Client: How does a small helical binder cover a hydrophobic groove while accommodating the arginines and polar residues along its rim? The target is a polyhydroxyalkanoic acid system family protein from the Terrabacteria group.

Target sequence: MPKSTVTVPHTLGKEEALNRLTGLLSQAKAQYGDRITDVHENWTESGGTFSFKAMNFTICGSLDVTDTDVEINGEYPWAAKPFQGTIEATLRERAERLLA

Starting minibinder: QQQQEEEESEEQRIRRDQLSLVAALKGMAYAAAAAQRMGGESEETRRRIERMMQREMREFDEEIEQQ

Backbone model:
């Protein structure tokens, strides 16, 4: 499986950054209803793993959170490989805003 | 404008940015599905899929710009 890694700096500290991230998929499920299914999350004091199904594809990844950075690791289907650059740039931009 | 966003609820901004990030993840799944259905290798098909993916990623930001 192709993998992608995005690292986003922040000044929130580990606990606040993690707090903003732990509700992410639950908020998405509330917003998108049946368009996002099979939501699974497992959070720790320093990160977590997550997965969900959208458009018949399973998206999964992990997060590593420190006092100064969040590292987002994702796995995606080979069919999405040509779009990796756009996906990474978008994820970085939006995560940067979230963690500002 | 940045001050106006800070004067509005910080929780509202965080929720908005959470949903915006999820939209990016959703766009990735859409691109994968479209590429698998359409072949995904030609330049013309890739550009079409990219436009469709970006449309899926913009749902929240588009609503904000219309205010």
């Amino acid at each position: 499986m192709p993998k992608s890694t995005v690292t986003v700096p922040h000044t929130l500290g580990k606990e606040e950054a993690l707090n903003r991230l732990t509700g992410l998929l639950s908020q998405a499920k509330a917003q998108y209803g049946d368009r996002i299914t099979d939501v699974h999350e497992n959070w720790t004091e320093s990160g977590g793993t997550f997965s969900f199904k959208a458009m018949n594809f399973t998206i999964c990844g992990s997060l590593d959170v420190t006092d100064t950075d969040v590292e987002i690791n994702g796995e995606y289907p080979w069919a999405a490989k040509p779009f990796q650059g756009t996906i990474e740039a978008t994820l970085r931009e939006r995560a940067e805003r979230l963690l500002a | 404008q940045q001050q106006q966003e800070e004067e509005e609820s910080e929780e509202q901004r965080i929720r908005r940015d959470q949903l915006s990030l999820v939209a990016a993840l959703k766009g990735m799944a859409y691109a994968a599905a479209a590429a698998q259905r359409m072949g995904g290798e030609s330049e013309e098909t890739r550009r079409r899929i990219e436009r469709m993916m970006q449309r899926e990623m913009r749902e929240f930001d588009e609503e904000i710009e219309q205010q």

Consultant: It lays its first helix along the groove, with the second alongside. All structures and binding outcomes here are computed predictions, not measurements. Each mutant is compared with the template, the best design so far.

Client: What about E10->D/R13->K/L25->V? Binder E10 pairs with target R20, R13 hydrogen-bonds to the target backbone, and L25 touches target F52 and L91.

Consultant: Predicted affinity is lower. Neither D10 nor K13 keeps a steady contact, and V25 loses target L91. The charges are preserved, so shorter reach is the likely problem.

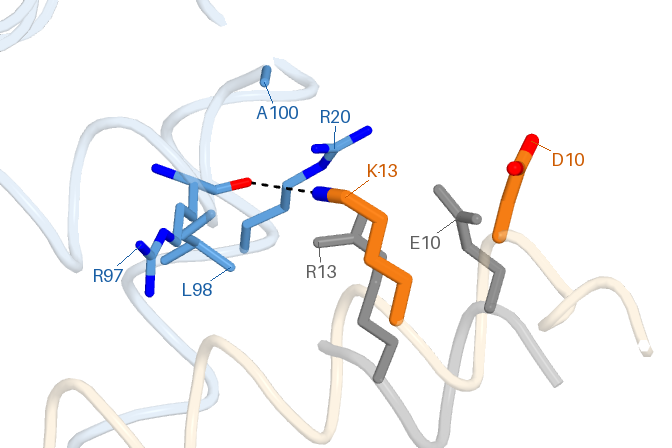
R13->K and E10->D, old side chains gray and new orange, with target R20, R97, L98 and A100 in blue. These views use one predicted model apiece and draw its polar contacts as dashes; the text follows the consensus of the predictions, so the two can differ.

Client: And E10->Y/Y30->E/E50->M? Besides E10's salt bridge, that involves Y30, against target M55, and E50, which touches target F83 and hydrogen-bonds to target T86.

Consultant: It is a poorer predicted binder, with no reliable placement. Losing two polar links and putting charge beside methionine may both contribute.

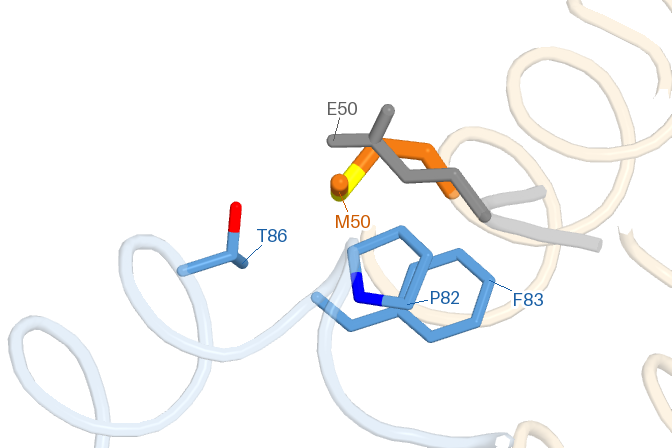
E50->M with target P82, F83 and T86.

Client: G40->A/F60->M changes a loop residue and a second-helix residue, neither in steady contact with the target. What happens?

Consultant: Predicted affinity is far higher, and this becomes the template. M60 meets target Y32, A40 grazes target P82, and binder R15 and L19 gain hydrogen bonds. Flexible methionine may ease packing while alanine steadies the loop, but their effects can't be separated.

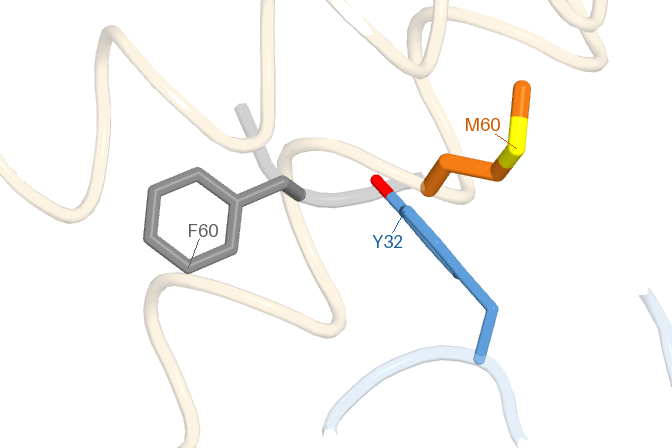
F60->M with target Y32, the old binder superimposed on the new pose.

Client: Binder A35, late in the first helix, touches target A79. How does A35->I fare?

Consultant: It is a much poorer predicted binder. I35 adds target A80 and F83, yet those distant R15 and L19 hydrogen bonds disappear. The branched side chain probably shifts the whole helix.

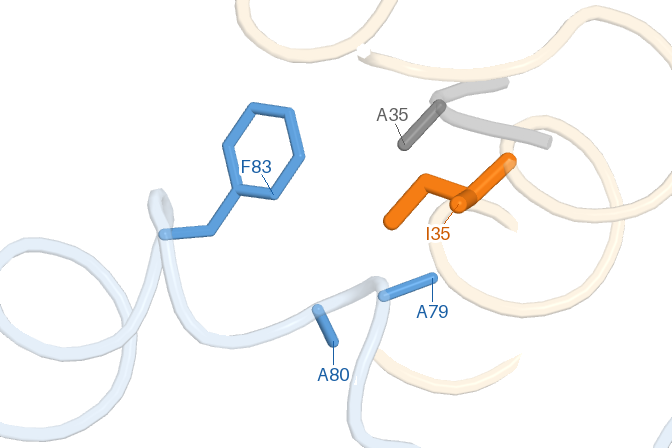
A35->I with target A79, A80 and F83.

Client: What of L21->W/A32->F? Binder L21 sits among target L24, L91, R94 and A95, and A32 against target F57, P77 and A79.

Consultant: Predicted affinity is far lower. W21 reaches target I72 and F32 reaches target Y76 and I87, but the same hydrogen bonds vanish. The rings may prop the helix out of position.

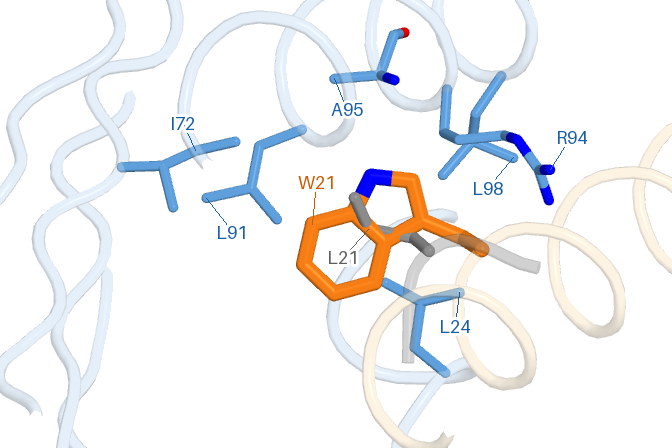
L21->W with target L24, I72, L91, R94 and A95.

Client: And A35->L/E50->L/Q67->N? These residues contact target A79, the F83 and T86 patch, and Q31, respectively.

Consultant: That is a much poorer predicted binder. N67 hydrogen-bonds to target Q31, but L50 cannot do so with target T86, and binder R46 leaves target F83. The missing bond or crowding by L35 could be responsible.

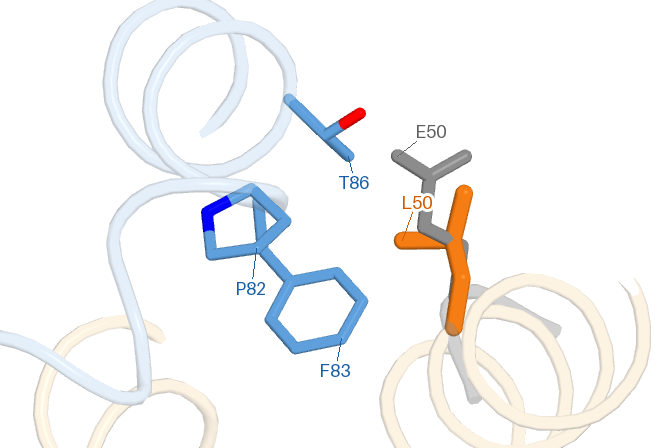
E50->L with target P82, F83 and T86.

Client: How about Q18->T/Q36->I? Binder Q18 hydrogen-bonds to target R20's backbone and touches target L24 and L98; Q36 just brushes target F57.

Consultant: Predicted affinity is far lower, and no dependable pose emerges. Both replacements branch close to the backbone, which may disturb the helix or its fit.

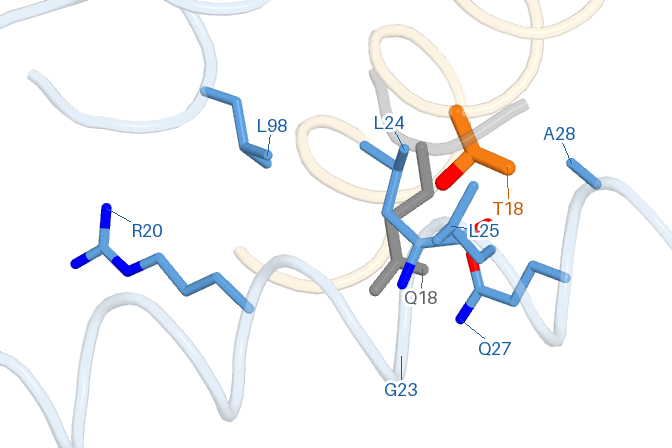
Q18->T with target R20, L24 and L98.

Client: What does L25->N/M28->F/M57->Y do? Binder L25 rests on target F50, F52 and L91, M28 on target I59, Y76 and I87, and M57 on target T90.

Consultant: It gives a much poorer predicted binder whose placement is uncertain. Burying asparagine's amide among hydrophobic residues is probably costly, and the rings may not fit.

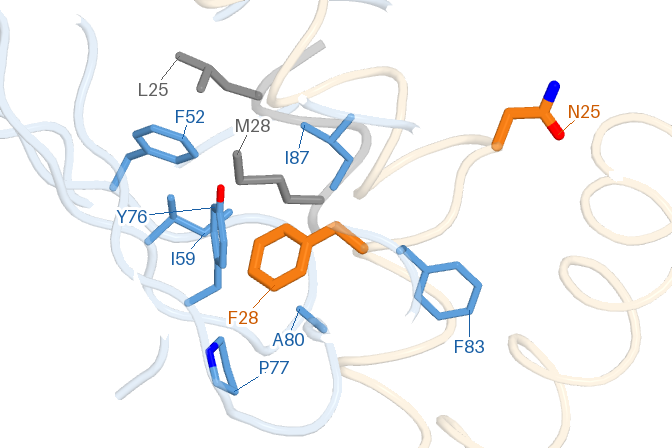
M28->F and L25->N with target F52, I59, Y76 and I87.

Client: Binder K26 lies against target Y32, I36 and F52. And with K26->M?

Consultant: Predicted affinity is higher, so the template takes this change. M26 keeps those neighbours, and binder L19 now packs against target Y32. Methionine presumably supplies lysine's reach without bringing charge into a hydrophobic patch near target R35.

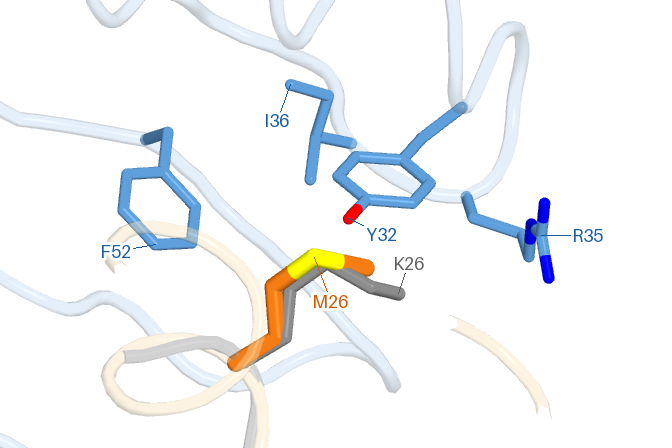
K26->M with target Y32, R35, I36 and F52.

Client: What about Q18->L/A31->L? Q18 still has its hydrogen bond to the target backbone, and A31 touches target F83.

Consultant: It is a better predicted binder, and both changes carry forward. L18 contacts target L24, Q27 and L98, while L31 adds target I87. Hydrophobic burial seems to outweigh the lost polar links, including binder D17's salt bridge to target R97.

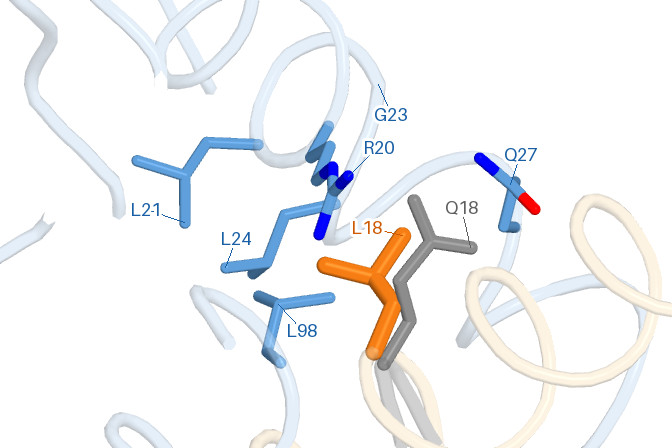
Q18->L with target R20, L24, Q27 and L98.

Client: And L21->T/M57->R? Binder L21 now leans on target R94 and A95, and M57 on target T90.

Consultant: Predicted affinity is far lower, without a trustworthy pose. Threonine likely covers less hydrophobic surface, and arginine may repel target R94.

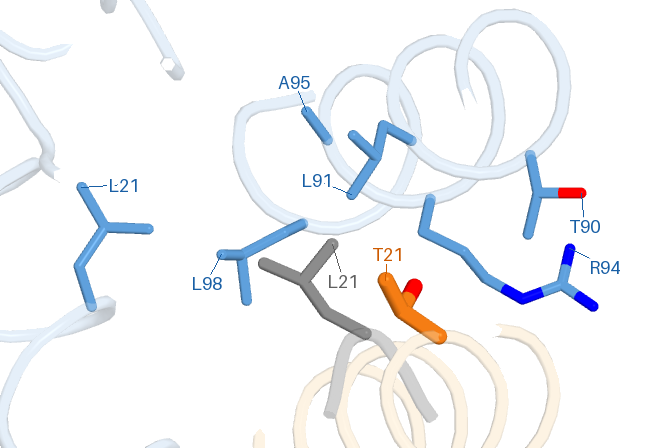
L21->T with target T90, L91, R94 and A95.

Client: How does L25->Y/M57->L/I64->V compare? Binder L25 touches target F50, F52 and L91, M57 target T90, and I64 target Q31.

Consultant: This better predicted binder becomes the template. Y25 adds target I59, G61 and N73, hydrogen-bonding to N73's backbone. L57 moves to target R94, and V64 keeps target Q31. Tyrosine plausibly fills the pocket while satisfying its hydroxyl, though its contribution isn't isolated.

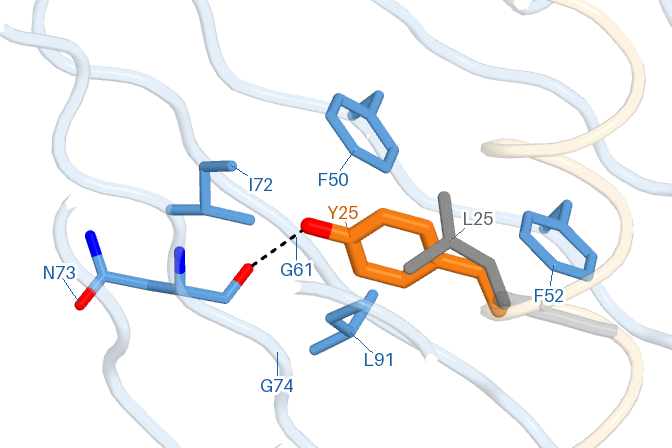
L25->Y with target F50, F52, G61, N73 and L91.

Client: What of L18->V/S20->Y/L57->W? Binder L18 touches target L21, L24 and L98; S20 and L57 both meet target R94.

Consultant: It is a much poorer predicted binder, too uncertainly placed to read contacts. Valine may underfill the leucine patch, while the rings may crowd target R94.

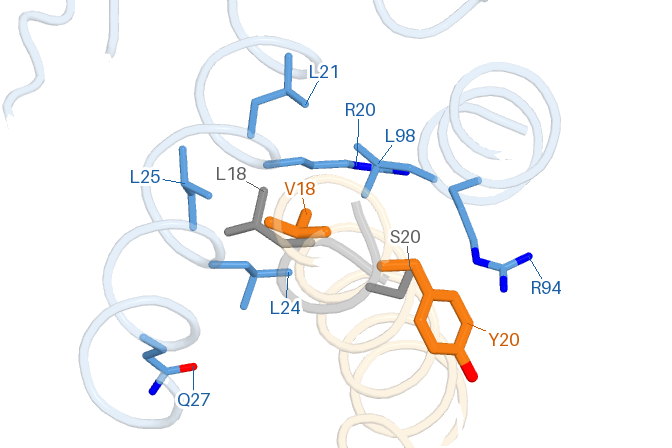
L18->V and S20->Y with target L21, L24, R94 and L98.

Client: And S20->V/A32->F? Binder S20 has a backbone hydrogen bond to target R94, and A32 sits against target F57 and P77.

Consultant: Predicted affinity is far lower, with no settled pose. Both mutants carrying F32 fare badly, suggesting limited room, although each includes another change.

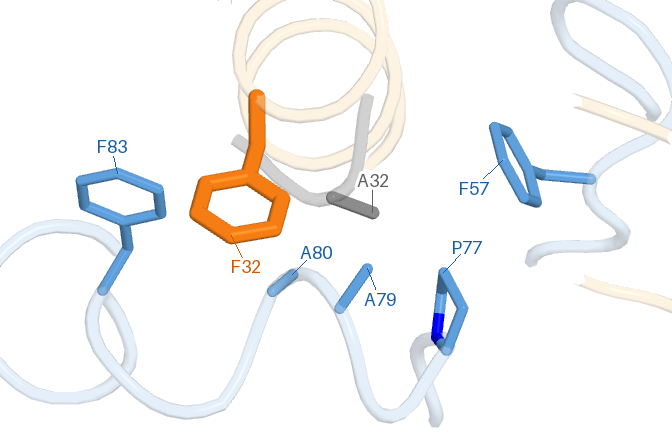
A32->F with target F57, P77, A79, A80 and F83.

Client: How about A35->D/R46->L/E63->D? Binder A35 touches target A79 and F83, R46 also touches F83, and E63 pairs with target R35.

Consultant: The result is a much poorer predicted binder that cannot be placed reliably. D35 probably puts charge against hydrophobic surface, and D63 may be too short for the salt bridge.

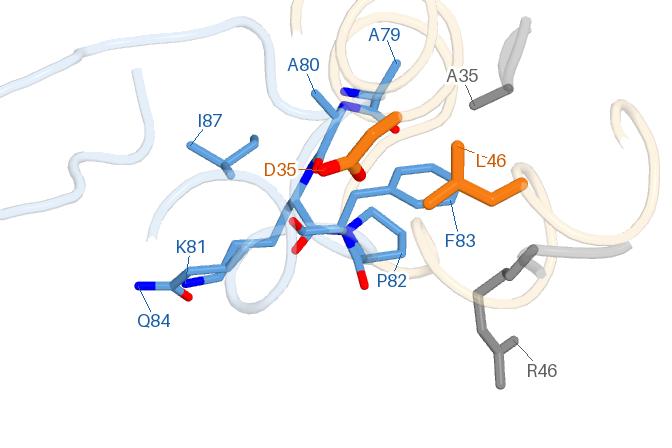
A35->D and R46->L, superimposed on the template's pose, with target A79, A80, P82 and F83.

Client: Binder V64 touches target Q31. What if V64->I restores the original residue?

Consultant: Predicted affinity is essentially unchanged, and the template keeps valine. I64 makes the same contact, so the earlier gain probably comes from Y25, L57 or both.

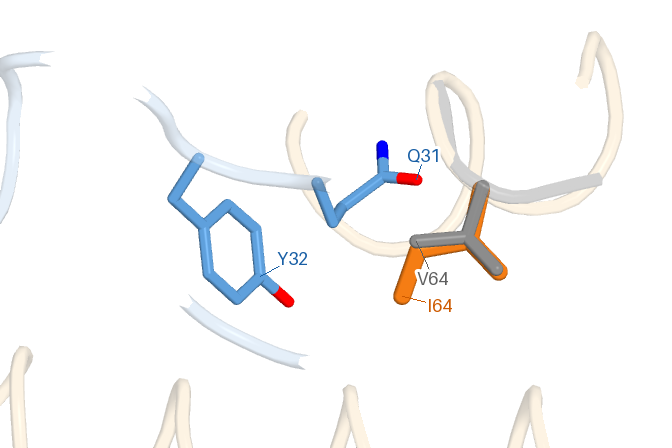
V64->I with target Q31 and Y32.

Client: And I49->P/V64->K, at second-helix residues touching target F83 and Q31?

Consultant: Predicted affinity is far lower, and the pose is unresolved. Proline likely disrupts the helix, though lysine may contribute.

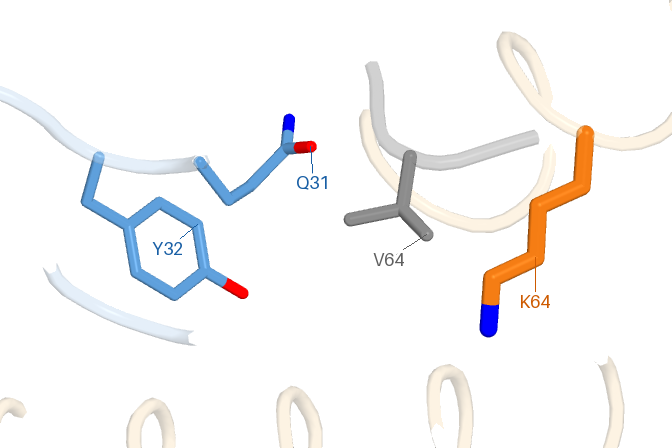
V64->K, superimposed on the template's pose, with target Q31 and Y32.

Client: Which design is best overall?

Consultant: The one carrying Q18->L/L25->Y/K26->M/A31->L/G40->A/M57->L/F60->M/I64->V. It is a far better predicted binder than the start, with a confidently modelled interface.

Its sequence: QQQQEEEESEEQRIRRDLLSLVAAYMGMAYLAAAAQRMGAESEETRRRIERMMQRELREMDEEVEQQ

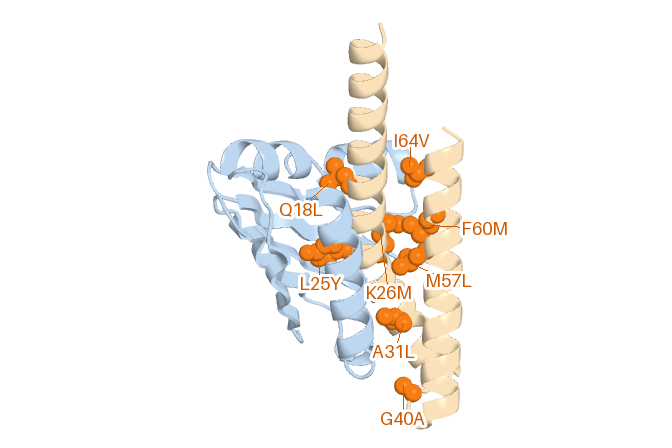
The final complex, target pale blue and binder pale orange, with side chains that differ from the start as orange spheres.

Client: So what does this target want?

Consultant: The predictions favor a hydrophobic face on the binder's first helix: leucines at 18, 21 and 31, methionines at 26 and 28, and tyrosine at 25 reaching target N73's backbone. Alanine suits binder position 35, and probably 32. On the second helix, L57 and M60 cover target R94 and Y32. Around the rim, binder E10, D61 and E63 pair with target R20, R94 and R35, while binder E50 hydrogen-bonds to target T86. Position 64 accepts valine or isoleucine.

They disfavor bulk at 35, even when it adds contacts. With less certainty, because the changes come in groups, they also argue against short branched residues at 18, 21 and 25, large rings at 21, 32 and 57, shortened charged side chains at the rim, unsatisfied polar groups in the groove, and proline within a helix.